The target is the monooxygenase component MmoB/DmpM from Kyrpidia tusciae.

Target sequence: MNLKLDSGVLNGCGITMNDSEQARVIAEVMRTKPGVRVSEEPALINIDADRNLVFNMAELSEAMGSDFDVYQFQIEVTAYYGRMVVQDDQVILFANQEEAMKYYKG

Starting binder: SEMEAIRKLFEEQGAGDDFNNFAYIVKRLAKSSNKELRKYAKELAKAKTFKEAAKIKAKVLKEMEKMKNPSSSAIRLYKIIRSSYETIEFLAQ

All structures and binding effects here are computed estimates that only experiments could confirm.

## Variant 1: positions 24, 28 and 78

In the binder, arginine in place of Tyr24, histidine in place of Arg28 and phenylalanine in place of Tyr78 seem to diminish predicted affinity sharply against the incumbent, the best design so far (here, the starting binder).

Tyr24, on helix 2, lies against the target's strand residues Thr16, Thr78 and Ala79, of which arginine reaches only Thr78. His28 gives up a salt bridge to the target's Glu41. Phe78 adds contact with the target's Leu10, but the helix 2 losses probably outweigh it.

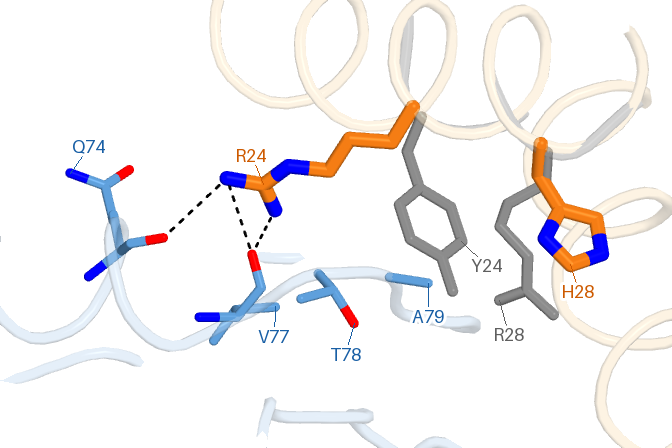
Arginine in place of Tyr24 and histidine in place of Arg28 near the target's Thr78 and Ala79, with the old binder laid onto the new pose (old side chains gray, new ones orange, target residues blue). Throughout, dashed lines are the polar contacts of just the one model drawn; some don't hold up in repeat predictions, and the text doesn't count them.

## Variant 2: positions 65, 76 and 83

Predicted consequence of serine in place of Glu65, glutamine in place of Arg76 and asparagine in place of Ser83: greatly weakened binding.

Arg76, on binder helix 5, forms a salt bridge with the target's Asp48 and hydrogen bonds with its Thr16, Asn46 and Ile15 backbone. Shorter, neutral glutamine keeps just one hydrogen bond, to Asp48, making it the likeliest culprit. Ser65 also loses contact with the target's Lys4, while Asn83 gains a hydrogen bond to the target's Gly82 backbone.

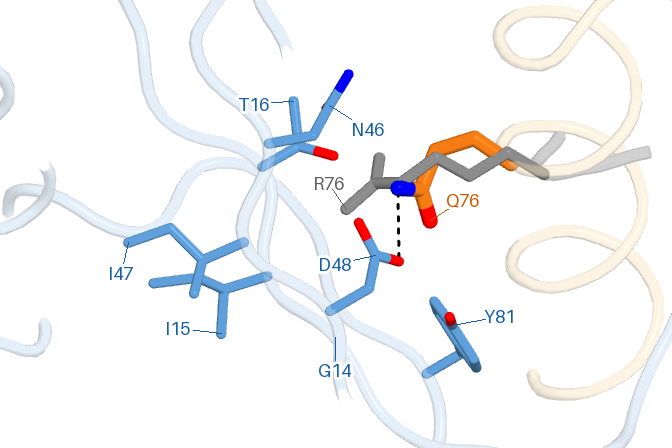
Glutamine in place of Arg76, by the target's Ile15, Thr16, Asn46 and Asp48.

## Variant 3: positions 21 and 83

Predicted affinity for the target after leucine in place of both Asn21 and Ser83: much reduced.

Asn21 hydrogen-bonds to the backbone of the target's Tyr80. Leucine has no polar group to offer and rests against neighboring Ala79 instead, which may leave that backbone unsatisfied. Leu83 touches the target's Tyr81, as serine already does.

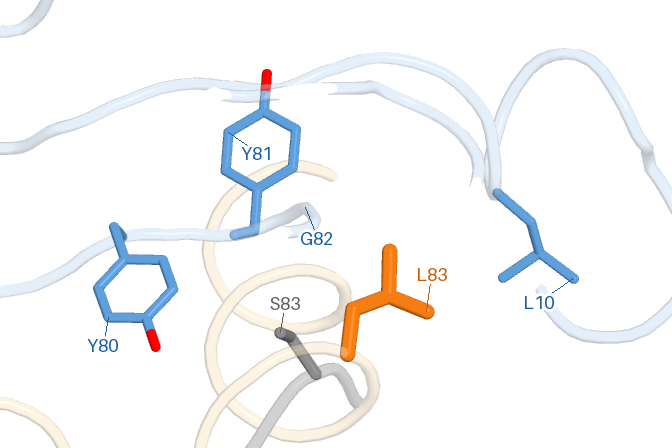
Leucine in place of Ser83, by the target's Tyr81 and Gly82.

## Variant 4: positions 79 and 82

Phenylalanine in place of Lys79 and methionine in place of Arg82 seem to diminish affinity in the model.

Lys79, on helix 5, lies along the target's Tyr81 and hydrogen-bonds to its Asn11 backbone. Phenylalanine keeps Tyr81 and adds the target's Leu10, but cannot make the hydrogen bond. Met82 loses arginine's faint contact with the target's Val9 and Leu10. Extra nonpolar contact appears to be a poor trade here.

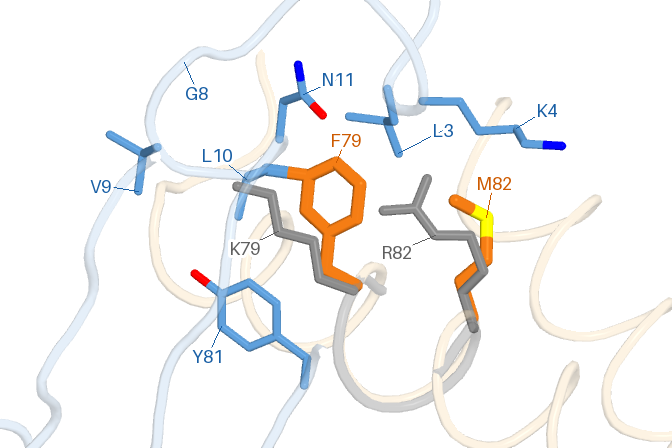
Phenylalanine in place of Lys79 and methionine in place of Arg82, near the target's Leu10, Asn11 and Tyr81.

## Variant 5: positions 24, 79 and 80

Expected consequence of phenylalanine in place of Tyr24, valine in place of Lys79 and arginine in place of Ile80: severely weakened binding.

The variant cannot be placed reliably on the target, so its contacts are unknown. Ile80 normally nestles against the target's Ala79 and Tyr81, where a long, charged side chain could be hard to accommodate, but no replacement can be singled out.

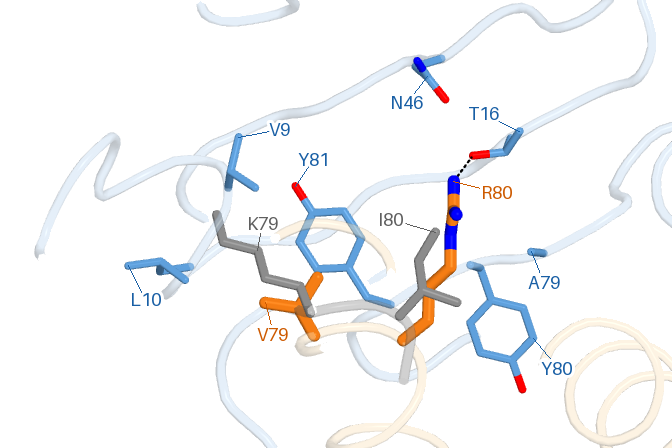
Arginine in place of Ile80 and valine in place of Lys79, with the target's Ala79 and Tyr81.

## Variant 6: positions 21 and 79

Computed affinity after isoleucine in place of Asn21 and tryptophan in place of Lys79: greatly reduced.

Ile21 touches the target's Ala79 and Tyr80 but sacrifices the hydrogen bond to the Tyr80 backbone. Trp79 lies against the target's Leu10 and Tyr81, and bonds to the Leu10 backbone instead of Asn11. As in variant 3, a nonpolar residue at binder position 21 accompanies a large decline, suggesting that asparagine's amide matters.

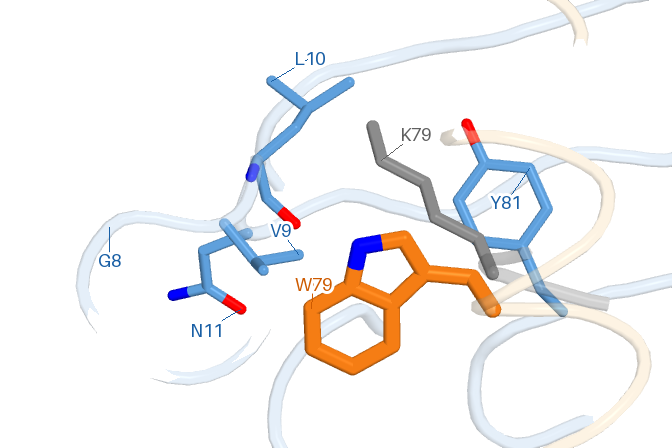
Tryptophan in place of Lys79, by the target's Leu10, Asn11 and Tyr81.

## Variant 7: positions 65 and 68

Tyrosine in place of Glu65 and phenylalanine in place of Lys68 seem to leave predicted affinity roughly intact, and the incumbent stays.

Glu65, on helix 4, touches only the target's Lys4. Tyrosine spreads across the target's Met1, Asn2, Leu5 and Asp6, hydrogen-bonding with Asn2 and Asp6. Phe68 makes no lasting contact, and the binder's Pro70 and Ile75 let go of the target's Met1. Contacts with a chain end may rearrange easily without adding much overall.

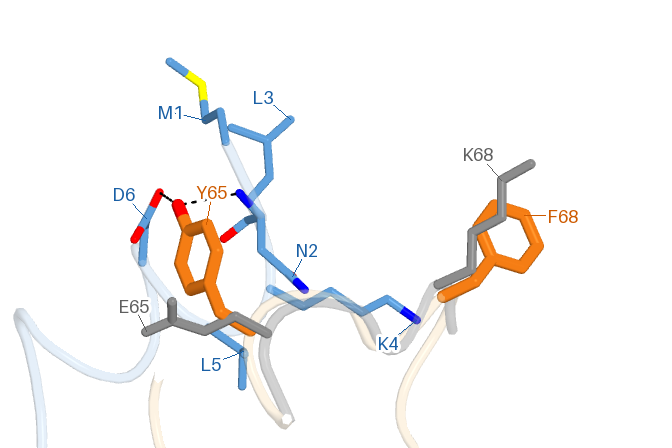
Tyrosine in place of Glu65 and phenylalanine in place of Lys68, beside the target's Met1 through Asp6.

## Variant 8: positions 20, 24 and 75

Modelled consequence of threonine in place of Asn20, isoleucine in place of Tyr24 and valine in place of Ile75: much weaker binding.

Ile24 only grazes the target's Thr78 and Ala79, apparently lacking the reach and flat face of a ring. Thr20, like the asparagine before it, is marginal. The smaller Val75 loses the target's Met1, and the salt bridge from the binder's Arg28 also disappears.

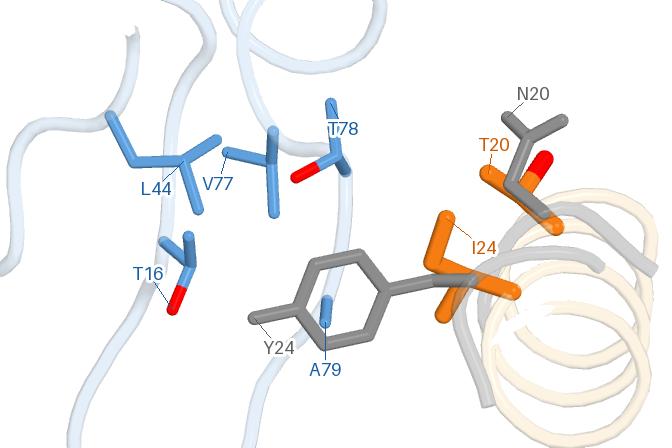
Isoleucine in place of Tyr24 and threonine in place of Asn20, near the target's Thr16, Thr78 and Ala79.

## Variant 9: positions 69 and 83

Predicted affinity after glutamine in place of Asn69 and arginine in place of Ser83: essentially unchanged, so the incumbent remains.

Binder position 69, in a loop, contributes little either way. The new arginine keeps contact with the target's Tyr81 and hydrogen-bonds to its Gly82 backbone, but also approaches the target's own Arg83. Repulsion between the two positive charges may cancel the benefit.

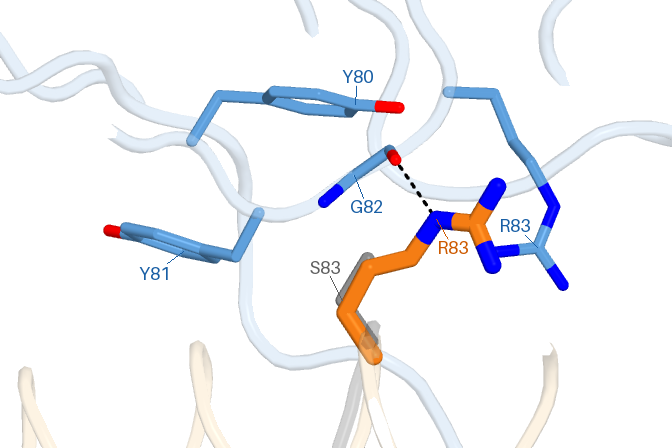
Arginine in place of Ser83, by the target's Tyr81, Gly82 and Arg83.

## Variant 10: positions 74 and 83

Glutamate in place of Ala74 and threonine in place of Ser83 seem to enhance predicted affinity. This variant becomes the incumbent, carrying both replacements forward.

Thr83 keeps the target's Tyr81 and hydrogen-bonds to its Gly82 backbone without bringing a positive charge. That is a plausible source of the gain, though Glu74, which stays clear of the target just as alanine does, could act indirectly. The salt bridge between the binder's Arg28 and the target's Glu41 is lost, so it appears dispensable.

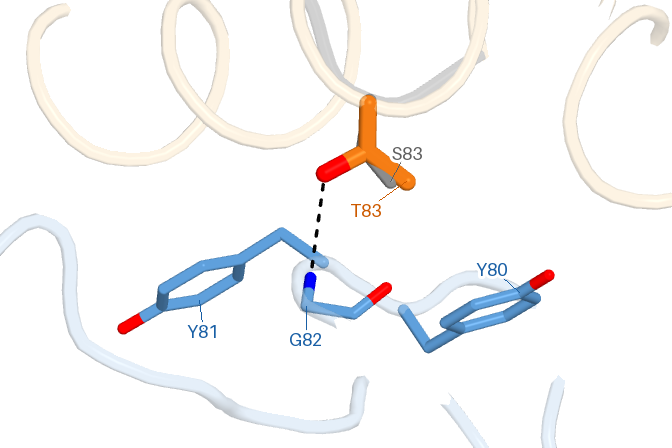
Threonine in place of Ser83, by the target's Tyr81 and Gly82.

## Variant 11: positions 24, 73 and 79

Predicted consequence of isoleucine in place of Tyr24, arginine in place of Ser73 and tyrosine in place of Lys79: sharply weakened binding.

No trustworthy arrangement of the complex emerges, so new contacts cannot explain the result. Ser73 only brushes the target's Glu41 in the incumbent, whereas the other two replacements remove an established ring contact and lysine's bond to the target's Asn11.

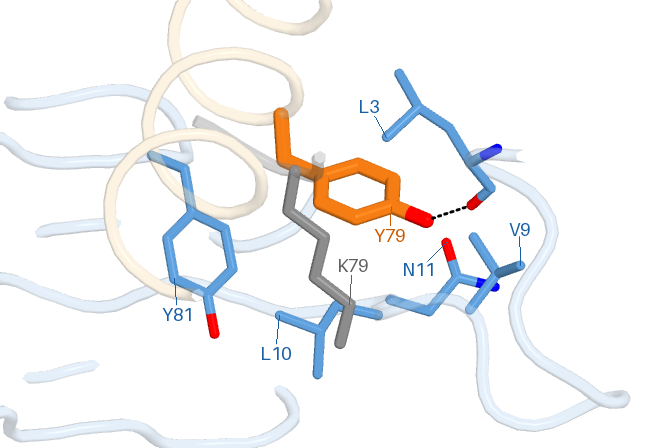
Tyrosine in place of Lys79, with the target's Leu10, Asn11 and Tyr81.

## Variant 12: positions 24, 78 and 83

Expected affinity after tryptophan in place of Tyr24, histidine in place of Tyr78 and valine in place of Thr83: heavily reduced.

Trp24 covers the same target residues as tyrosine, and His78 still meets the target's Leu3. Valine has threonine's shape without its hydroxyl, so the bond to the target's Gly82 goes. The binder's Asn21 also loses its bond to the target's Tyr80. These polar losses may explain the drop, which comes despite the return of the binder's Arg28 salt bridge.

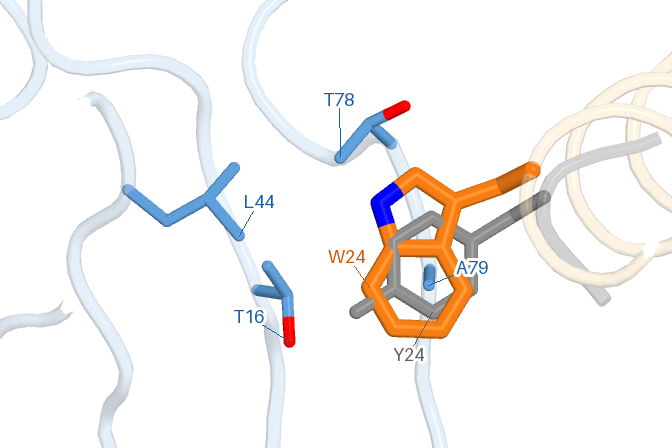
Tryptophan in place of Tyr24, by the target's Thr16, Thr78 and Ala79.

## Variant 13: positions 24 and 83

Methionine in place of Tyr24 and isoleucine in place of Thr83 seem to diminish computed affinity severely.

The model finds no dependable way to seat this binder. It lacks both the ring that covers the target's Thr78 and Ala79 and the hydroxyl that bonds to its Gly82, and either absence could matter.

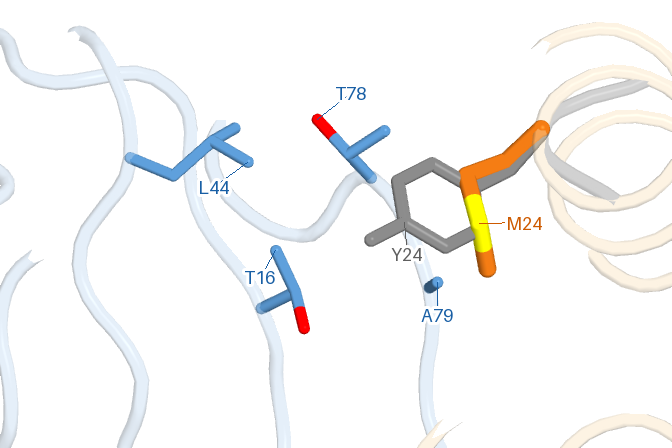
Methionine in place of Tyr24, with the variant laid onto the earlier design's pose near the target's Thr78 and Ala79.

## Variant 14: positions 76 and 82

Computed consequence of valine in place of Arg76 and glutamate in place of Arg82: far weaker binding.

Short, nonpolar valine merely skims the target's Thr16, Asn46, Asp48 and Tyr81, leaving none of arginine's hydrogen bonds or its salt bridge. Binder position 82 has no persistent contact before or after, which points to Arg76, although the charge reversal could contribute.

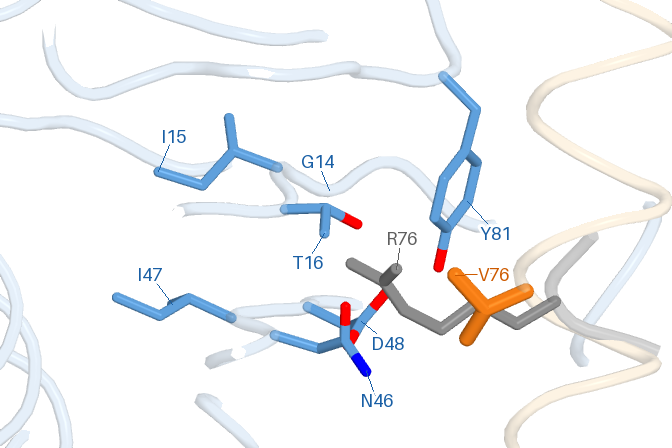
Valine in place of Arg76, by the target's Thr16, Asn46, Asp48 and Tyr81.

## Variant 15: positions 17, 24 and 65

Predicted affinity after valine in place of Asp17, phenylalanine in place of Tyr24 and leucine in place of Glu65: improved. All three pass into the new incumbent.

Asp17 hardly reaches the target's Gln74, whereas valine settles against its Val77, Tyr80 and Met84, a patch suited to a nonpolar side chain. Phe24 keeps the target's Thr78 and Ala79 but releases Thr16. Leu65 meets the target's Leu5 and forms a backbone-to-backbone hydrogen bond with its Asn2.

The binder also shifts, and its Asn20 now bonds to the target's Val77 backbone. The credit cannot be divided, but phenylalanine at 24, also present in variant 5, is evidently tolerated in this setting.

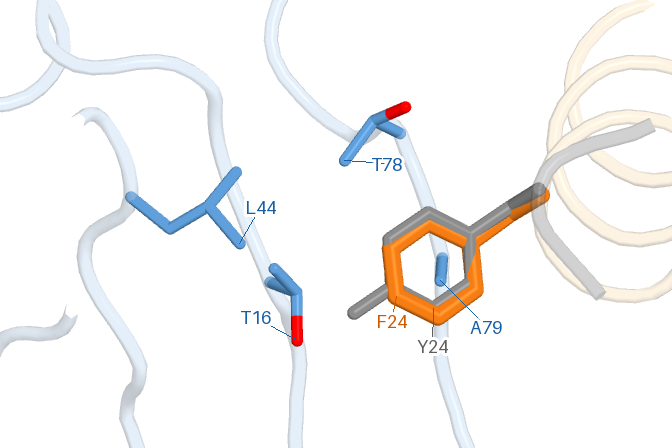
Phenylalanine in place of Tyr24, by the target's Thr16, Thr78 and Ala79.

## Variant 16: positions 20 and 21

Glutamine in place of Asn20 and histidine in place of Asn21 seem to diminish modelled affinity.

Both keep their hydrogen bonds, to the target's Val77 and Tyr80 backbones respectively. However, Gln20 loses contact with the target's Thr78, and the binder's Val17 leaves its nonpolar patch. The larger side chains may nudge helix 2 out of position, a cost that extra contacts from the binder's Phe24 apparently fail to repay.

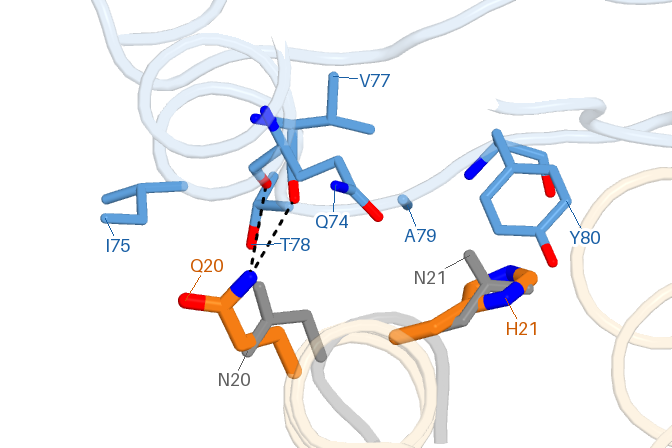
Histidine in place of Asn21 and glutamine in place of Asn20, by the target's Val77, Thr78 and Tyr80.

## Variant 17: positions 24, 68 and 76

Expected consequence of leucine in place of Phe24, glutamate in place of Lys68 and phenylalanine in place of Arg76: greatly weakened binding.

Phe76 touches the target's Ile15, Asn46, Asp48 and Tyr81 but offers no hydrogen bonds or charge, so filling the space seems insufficient. Leu24 loses the target's Thr78, and Glu68 loses the backbone hydrogen bond that Lys68 makes to the target's Asn2.

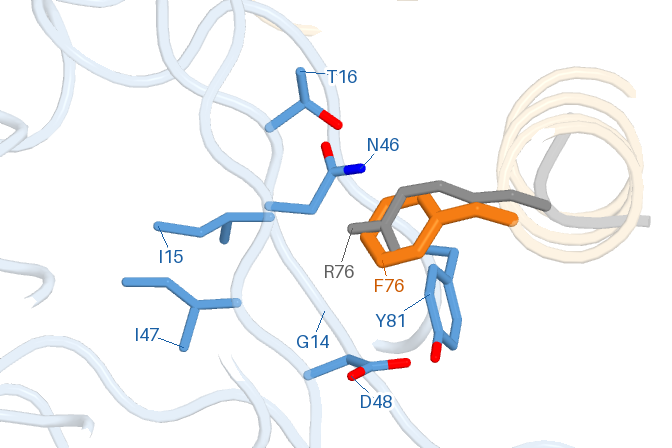
Phenylalanine in place of Arg76, by the target's Ile15, Asn46, Asp48 and Tyr81.

## Variant 18: positions 24, 65 and 76

Modelled affinity after glutamine in place of Phe24, methionine in place of Leu65 and histidine in place of Arg76: sharply reduced.

His76 hydrogen-bonds to the target's Asp48, yet like glutamine earlier it cannot reproduce arginine's wider network. Gln24 trades ring contact for a hydrogen bond to the target's Thr78, and Met65 loses the target's Asn2 and Leu5. Each could share in the decline.

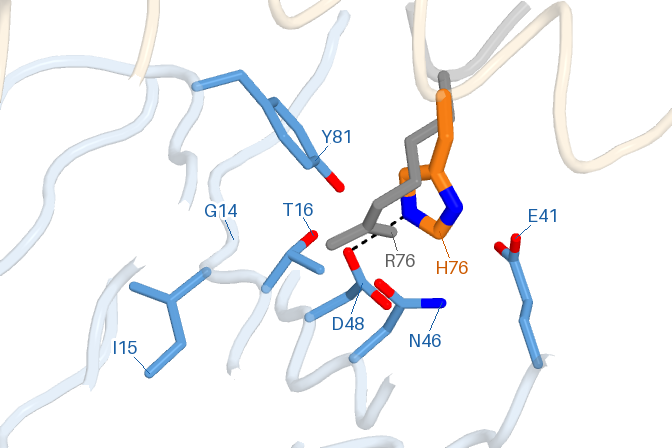
Histidine in place of Arg76, by the target's Asn46, Asp48 and Tyr81.

## Variant 19: positions 24, 76 and 87

Leucine in place of both Phe24 and Arg76, with tyrosine in place of Thr87, seems to diminish predicted affinity greatly.

Leu76 touches only the target's Tyr81, abandoning the polar site around Asp48. Leu24 again holds only the target's Ala79, and Tyr87 loses threonine's slight contact with the target's Tyr104. The first two losses probably dominate.

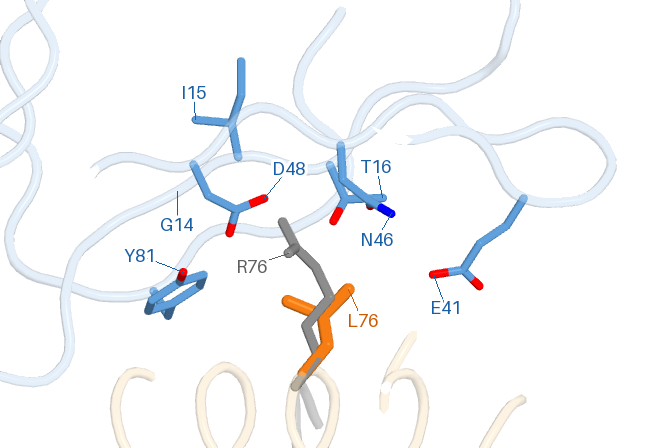
Leucine in place of Arg76, near the target's Asn46, Asp48 and Tyr81.

## What this target wants

The best design is variant 15, with a confidently modelled interface and far better predicted binding than the start. It carries Val17, Phe24, Leu65, Glu74 and Thr83.

Final binder: SEMEAIRKLFEEQGAGVDFNNFAFIVKRLAKSSNKELRKYAKELAKAKTFKEAAKIKAKVLKEMLKMKNPSSSEIRLYKIIRTSYETIEFLAQ

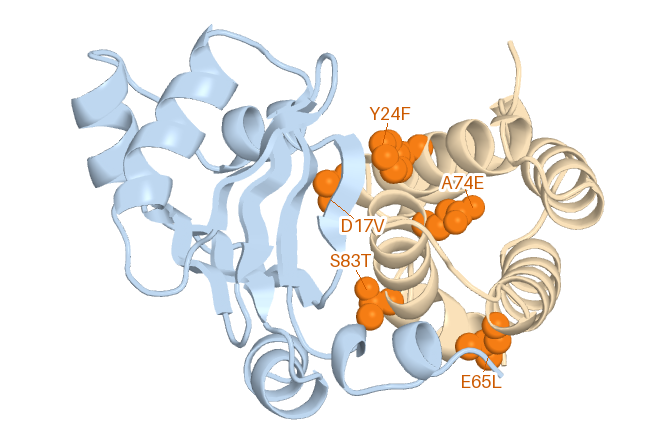
The final complex, with the target pale blue, the binder pale orange and side chains that differ from the start as orange spheres.

On binder helix 5, the predictions favor arginine at 76, facing the target's Ile15, Thr16, Asn46 and Asp48. Every variant lacking it fares far worse, although each carries other replacements too. They also favor Lys79 and Ile80 against the target's Tyr81, and a small hydrogen-bonding residue, threonine, at 83 beside the target's Gly82.

On helix 2, they favor nonpolar valine at 17 against the target's Val77, Tyr80 and Met84, compact asparagines at 20 and 21 for the target's backbone, and phenylalanine or tyrosine at 24 over its Thr78 and Ala79. The binder's Leu65, Pro70, Ile75 and Tyr78 gather around the target's Leu5, though contacts near this chain end are more changeable.

The predictions argue against nonpolar replacements at binder positions 21, 76 and 83, aromatic ones at 79, and giving up the ring at 24. Added nonpolar contact looks most useful where it leaves the existing hydrogen bonds in place.